# Reshaping a minibinder's interface with SlyA

The target is SlyA, a bacterial transcriptional regulator. Its binding site centres on a helical surface where small and hydrophobic side chains lie among polar and acidic ones.

Target sequence: MKYSCFMTGPENTSDPASYRLHDRLGFRVSRLAAVMRASLDAELSQLGLTRLEWCVLASIALEGITAPSGIAENIGITRPTASRTFKQMRDKGWLVQNLTEGDGRARAITLTEAGQDLLARARVLVDAHQARFLDKLDPQAAAHFLSALDTLLEGVHDRFDDP

Starting minibinder, 92 residues: MREALREAAEIFLDSLERLLRRASEKITPEQAEELRRIYDRIRELWERGGDLEAFEREVAEFRRKLYDFGGSRESARFHSGEFDYLVALARR

In silico complex, binder last:
């Protein structure tokens, strides 16, 4: 027997006080992103690596992007920020910047042996970090969740160039 | 795990086919046919199994051609999260 009264929780949610800011989609997504970023930052810091520096390593080694402007574009940072980051990483011995022909046509950024080693160790941490969150879901649920995220982001890029 | 892998693959391959059909409305018939051929290879590689690297290379080729033919608008509709998860699941 179903009661529509005090003993059934569903009916007590209709009042005006049922609005909750933390239940809004945008707030919940922002909270998840903040938690994930903070924990990833903490894990990468164990290697002396920032999340931004990880993105540089990954762009070069895993995505094959070696042009400085291409790396900045891939990560979504400004060229001055990228330039400072590359210098810091060169000073740490992780990157070199080469002239391919001496005519200035291409200035490729590549990883040193130390940079490759760091990338390999960082990748282990990054992969484990993502797994820690996704493994809270059954694999089928994780597949549907990622499908939903990709669907929700459709068309965002289409409107980026429009007013 | 075997069922989850199959479902993840069906979700991804379905999204890829929908993207192909959408792009086909905006690109030339010849370009659409080329994307269709790549899609058919992707599906065949998956169903045959045993060569995840070839599967990844063909998906990368599809993405590159999608960008070349349809620009950033069409390429931005690729479901990268689904693909990355499918590959991760297949490696386990």
């Amino acid at each position: 027997m179903k009661y529509s009264c005090f003993m059934t929780g569903p009916e007590n949610t209709s009042d005006p006080a049922s609005y909750r800011l933390h239940d809004r989609l945008g707030f919940r997504v922002s909270r998840l992103a903040a938690v994930m970023r903070a924990s990833l930052d903490a894990e990468l810091s164990q290697l002396g690596l920032t999340r931004l520096e990880w993105c540089v390593l990954a762009s070069i080694a895993l995505e094959g992007i070696t042009a400085p402007s291409g790396i900045a574009e891939n990560i979504g940072i400004t060229r001055p920020t990228a330039s400072r980051t590359f210098k810091q990483m060169r000073d740490k011995g992780w990157l070199v910047q080469n002239l391919t022909e001496g005519d200035g046509r291409a200035r490729a950024i590549t990883l040193t042996e130390a940079g490759q080693d760091l990338l390999a160790r960082a990748r282990v941490l990054v992969d484990a970090h993502q797994a820690r969150f996704l493994d809270k879901l059954d694999p089928q649920a994780a597949a549907h969740f990622l499908s939903a995220l990709d669907t929700l982001l459709e068309g965002v890029h289409d409107r980026f160039d429009d007013p | 795990m075997r069922e989850a892998l199959r479902e993840a693959a069906e979700i991804f391959l379905d999204s890829l086919e929908r993207l192909l059909r959408r792009a086909s409305e905006k690109i030339t018939p010849e370009q659409a046919e080329e994307l269709r051929r790549i899609y058919d290879r992707i599906r065949e590689l998956w169903e045959r199994g045993g060569d995840l690297e070839a599967f990844e290379r063909e998906v990368a080729e599809f993405r590159r051609k999608l960008y070349d033919f349809g620009g950033s608008r069409e390429s931005a509709r690729f479901h990268s999260g689904e693909f990355d998860y499918l590959v991760a699941l297949a490696r386990r």

At the outset, binder helices 1 and 5 rest against the target stretch from L134 to D150, while helix 4 and the following loop reach target E154 and H157. Each step edits the template, meaning the best design so far. All structures and outcomes here are computed rather than measured, with each design judged at its predicted interface.

## Step 1: Position 72

The edit is S to V at position 72, in helix 4, where serine only grazes target H157. It yields a binder predicted to be tighter, which becomes the template. V72 lies against target E73 and N74, so its branched side chain probably offers a packing surface that serine lacks.

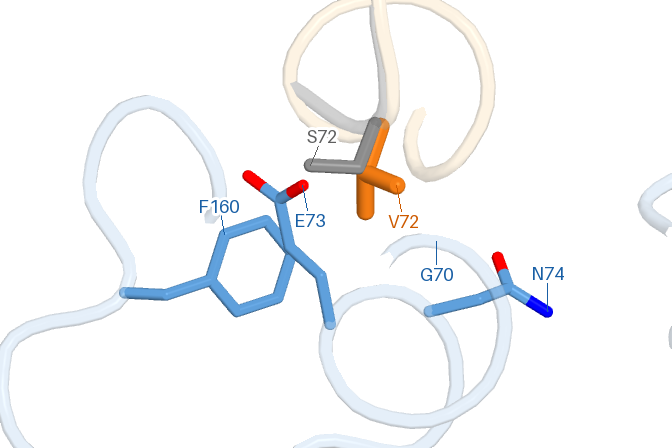
S to V at position 72, with the old binder laid onto the new pose, the old side chain gray, the new one orange and target G70, E73, N74 and F160 blue. Here and below, any dashes link polar atoms that lie close in one sampled model; the discussion ignores those that don't recur across predictions.

## Step 2: Position 11

The edit is I to Y at position 11, in helix 1, where isoleucine rests on target A143 and H144. The predicted interaction suffers greatly, and the template stays. The variant cannot be placed reliably on the target; a plausible reason is that the ring is too large for the space between the helices.

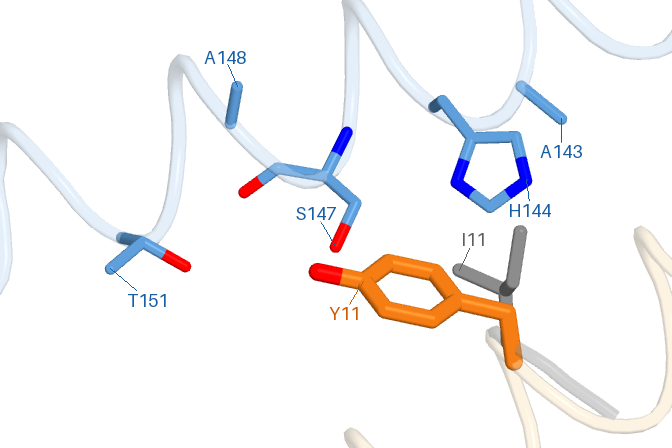
I to Y at position 11, laid onto the earlier pose, near target A143, H144 and S147.

## Step 3: Position 82

The edit is E to K at position 82, in helix 5. Glutamate touches target L146 and S147, close to the like charge of D150. Predicted affinity is essentially unaltered, so E82 stays. Lysine keeps that packing and forms a salt bridge with target D150, while binder E7 loses its packing against target Q140. The cost of taking charged groups out of water may offset their attraction.

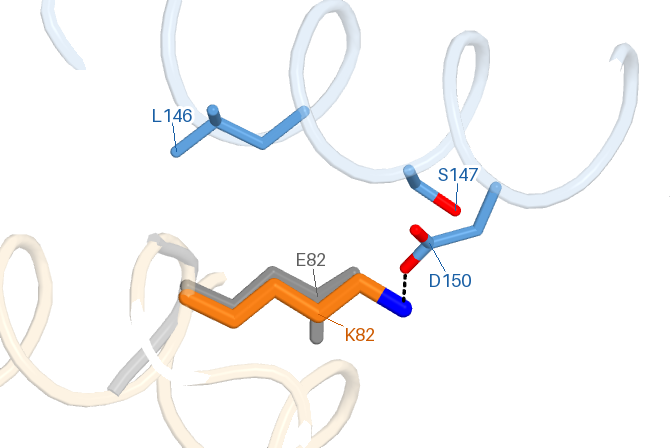
E to K at position 82, with target L146, S147 and D150.

## Step 4: Positions 8 and 79

The edits are A to V at position 8 and H to N at position 79. A8, in helix 1, brushes target A143; H79, in a loop, leans on target D150. Together they yield a tighter binder in the prediction, and both are kept.

V8 covers target P139 and A143, while N79 hydrogen-bonds to target D150 and the backbone of L146. Binder E82 gains a hydrogen bond to the backbone of target S147, though binder M1 and E7 lose contact with target P139 and H144, respectively. Fuller packing, better polar pairing or both could explain the gain.

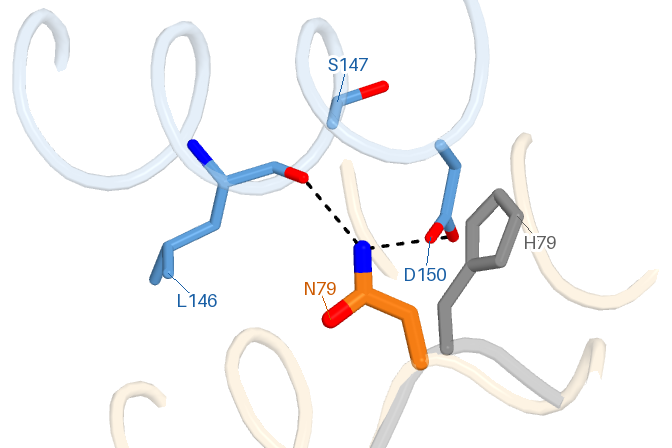
H to N at position 79, with target L146, S147 and D150.

## Step 5: Position 82

The edit is E to D at position 82, where glutamate touches target L146 and hydrogen-bonds to S147. The modelled interaction suffers severely, and the edit is dropped. No dependable pose emerges. The shorter side chain may hold its charge inside the interface, without the reach to make glutamate's contacts.

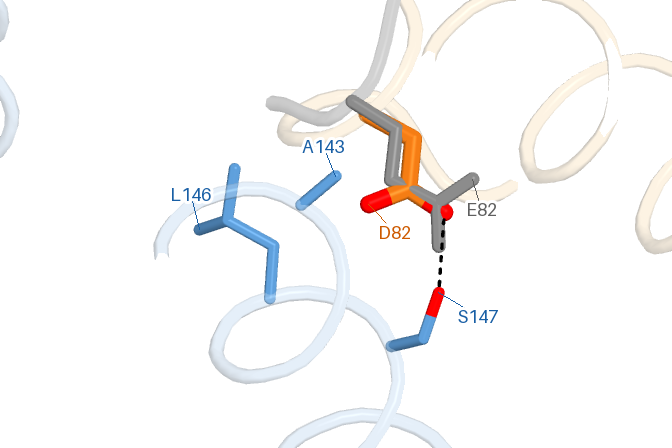
E to D at position 82, with target A143, L146 and S147.

## Step 6: Positions 72, 85 and 92

The edits are V to A at position 72, Y to L at position 85 and R to Q at position 92. V72 touches target E73 and N74; Y85, in helix 5, spans target L134, P139, A142 and L146; the terminal R92 forms a salt bridge with target D135. Predicted affinity is compromised, and none is kept.

A72 retains only target N74, L85 meets target A142 and A143, and Q92 has no lasting partner. Reduced packing and the lost salt bridge are both plausible causes, but this step cannot separate them.

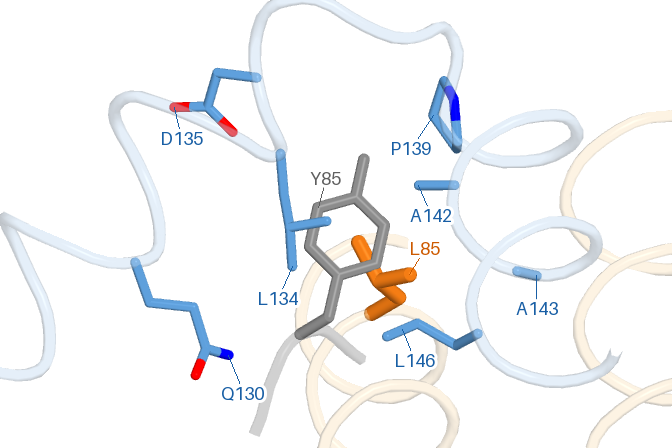
Y to L at position 85, with target residues including L134, P139, A142 and A143.

## Step 7: Position 7

The edit is E to S at position 7, in helix 1, where glutamate touches and hydrogen-bonds to target Q140. It yields a binder predicted to be about equivalent to the template, which stays. Serine still touches Q140 but loses the hydrogen bond, suggesting that this bond contributes little.

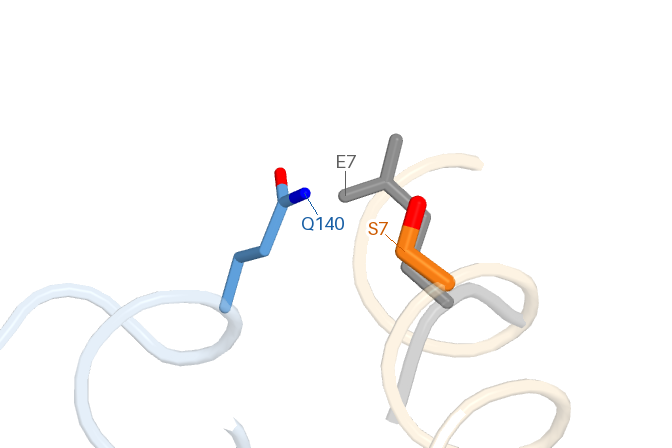
E to S at position 7, with target Q140.

## Step 8: Positions 63 and 92

The edits are R to H at position 63 and R to T at position 92. R63, in helix 3, skims target L62 and E63, while R92 pairs with target D135. The computed interaction suffers, so both arginines stay.

Neither new residue holds a contact. The binder shifts, gaining contacts with target D150 while its Y67 leaves target I65 and its V72 leaves target E73 and N74. Removing positive charge near acidic residues may be responsible, through either edit or both.

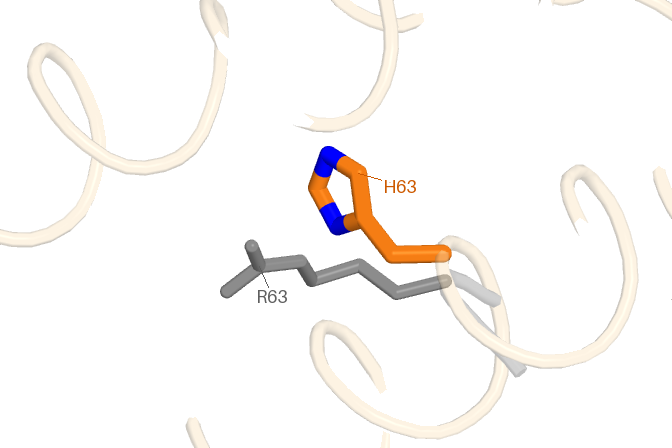
R to H at position 63, with the old binder laid onto the new pose and no target residue near enough to draw.

## Step 9: Positions 8, 63 and 92

The edits are V to I at position 8, R to V at position 63 and R to Y at position 92. V8 sits against target P139 and A143, R63 skims target L62 and E63, and R92 pairs with target D135. Predicted affinity is heavily compromised, and the template stands. The pose is too uncertain to read contacts from, so crowding at position 8 and lost charge remain only possible causes.

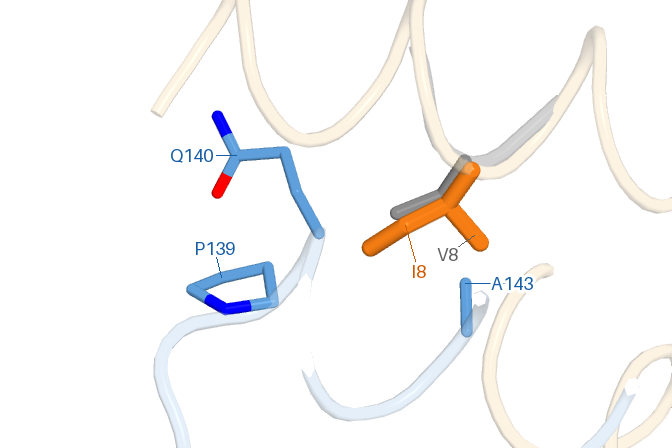
V to I at position 8, laid onto the earlier pose, near target P139, Q140 and A143.

## Step 10: Position 81

The edit is G to W at position 81, in helix 5, where glycine lightly contacts target Q130 and L146. It yields a binder predicted to be far looser, and glycine stays. No reliable complex emerges. Glycine probably lets the helix approach closely, so sparse contact need not mean room for a large ring.

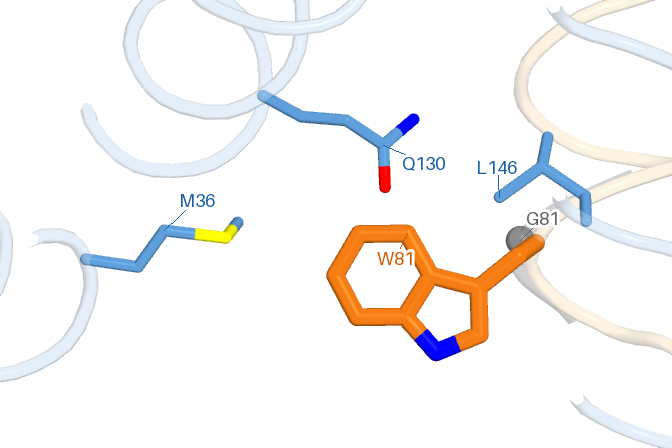
G to W at position 81, with target M36, Q130 and L146.

## Step 11: Position 82

The edit is E to L at position 82, where glutamate contacts target L146 and hydrogen-bonds to S147, near acidic D150. The predicted interaction benefits, and L82 joins the template.

Leucine settles against target A143 and L146. This patch seems to reward nonpolar surface: glutamate and lysine supply some along their stems, aspartate supplies less, and leucine supplies it without a charge.

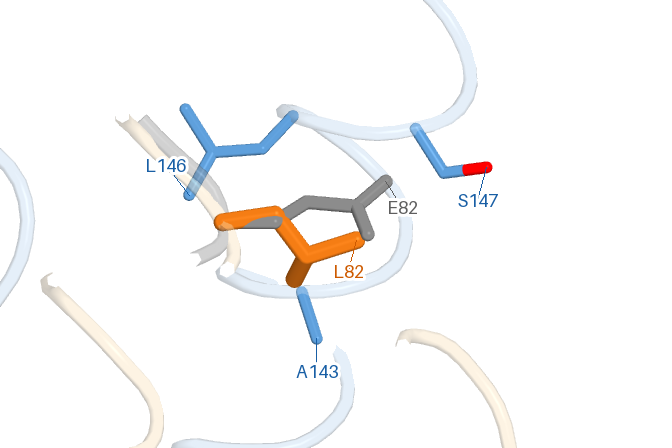
E to L at position 82, with target A143, L146 and S147.

## Step 12: Position 76

The edit is A to I at position 76, in helix 4, where alanine just reaches target N74. Computed affinity is compromised, and alanine stays. Isoleucine finds no stable contact and the binder moves: V72 leaves target G70 and N74, and N79 loses its hydrogen bond to target L146. The added bulk apparently disturbs the fit more than new contacts with target L153 and E154 can repay.

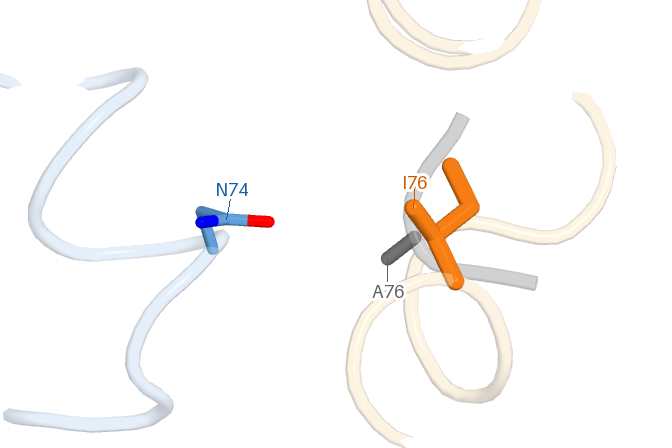
A to I at position 76, with target N74.

## Step 13: Position 8

The edit is V to W at position 8, which faces target P139 and A143. It yields a binder expected to be much looser, so valine stays. The variant has no trustworthy pose, probably because a space that accommodates valine cannot take an indole ring.

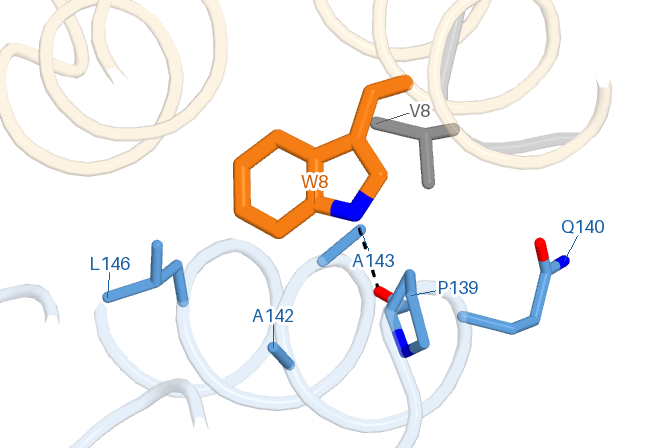
V to W at position 8, with target residues including P139, Q140 and A143.

## Step 14: Positions 67 and 85

The edits are Y to F at position 67 and Y to L at position 85. Y67, in helix 3, rests on target I65; Y85 spans target L134, P139, A142 and L146. The predicted interaction is largely unaffected, and neither edit is kept.

F67 still meets target I65, while L85 meets target A142 and A143. Among other changes, binder E7 gains a hydrogen bond to target H144 and binder R63 loses a salt bridge to target E63. Gains and losses may roughly cancel.

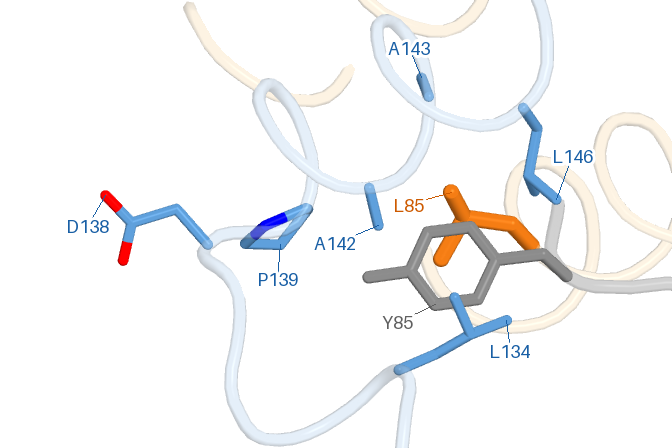
Y to L at position 85, with target residues including P139, A142, A143 and L146.

## Step 15: Positions 4, 85 and 88

The edits are A to Q at position 4, Y to L at position 85 and A to K at position 88. A4, in helix 1, touches target P139; Y85 covers target L134, P139, A142 and L146; A88, in helix 5, has no consistent partner. Predicted affinity is improved, and all three enter the template.

Q4 reaches target P139 and Q140, L85 meets target A142 and A143, and K88 forms a salt bridge with target D135. Binder salt bridges to target E63 and R123 are lost. Since earlier combinations containing L85 bring no gain, Q4 or K88 may matter more, but neither is tested alone.

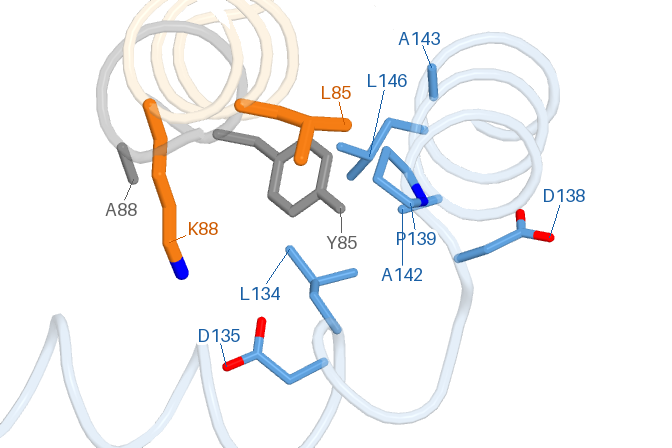
Y to L at position 85 and A to K at position 88, with target residues including D135, A142 and A143.

## Step 16: Position 7

The edit is E to H at position 7, where glutamate hydrogen-bonds to target Q140 and H144. It yields a binder modelled as roughly equivalent to the template, so E7 stays. Histidine keeps the bond to Q140 but not to H144, again suggesting a tolerant position.

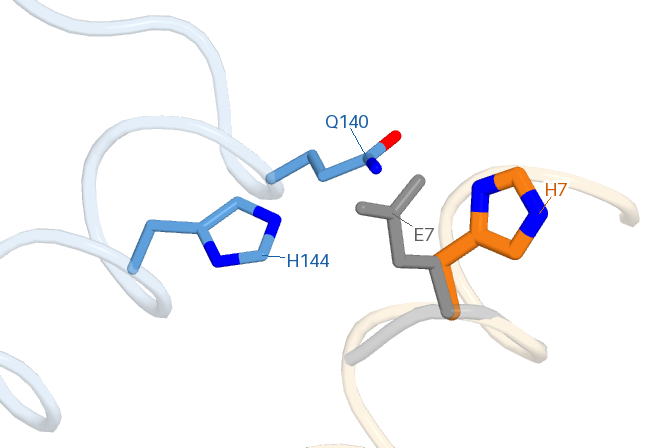
E to H at position 7, with target Q140 and H144.

## Step 17: Position 67

The edit is Y to Q at position 67, where tyrosine lies against target I65. Expected affinity is about unaltered, and Y67 stays. Glutamine only brushes target E63, G64 and I65, so the ring's packing appears dispensable.

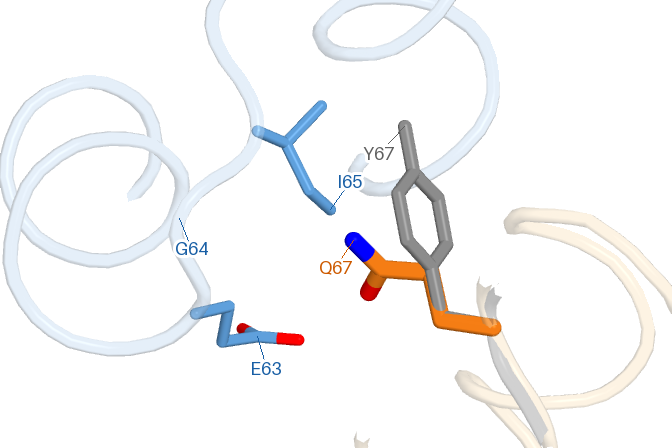
Y to Q at position 67, with target E63, G64 and I65.

## The resulting design

The best design comes from step 15 and carries Q4, V8, V72, N79, L82, L85 and K88. It is predicted to bind far better than the start, with a confidently modelled interface.

Final sequence: MREQLREVAEIFLDSLERLLRRASEKITPEQAEELRRIYDRIRELWERGGDLEAFEREVAEFRRKLYDFGGVRESARFNSGLFDLLVKLARR

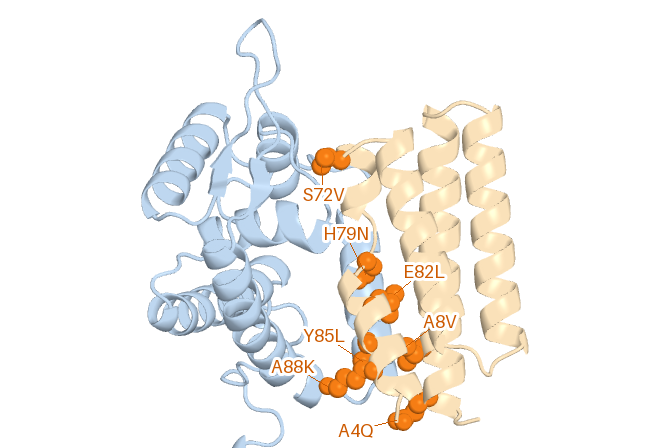
The final complex, with the target pale blue, the binder pale orange and side chains that differ from the start as orange spheres.

## What SlyA wants from a binder

The predictions favor medium-sized aliphatic side chains over target P139, A142 and A143, supplied by binder V8, I11, L82, L85 and L89. A separate patch, target G70, E73 and N74, suits binder V72. Only V72 and L82 show gains as single edits.

Around these patches, the favored design has N79 hydrogen-bonding to target D150 and the L146 backbone, Q4 against target P139 and Q140, and K88 paired with target D135, although each arrives with other edits. Binder R73 and R77, both untested, pair with target D158. Binder positions 7 and 67 tolerate the replacements tried.

The predictions argue against large aromatic rings at binder positions 8, 11 and 81, isoleucine at 76 and aspartate at 82. Every combination that removes binder R92 also fares worse, though its own role is unresolved and it makes no steady contact in the final complex.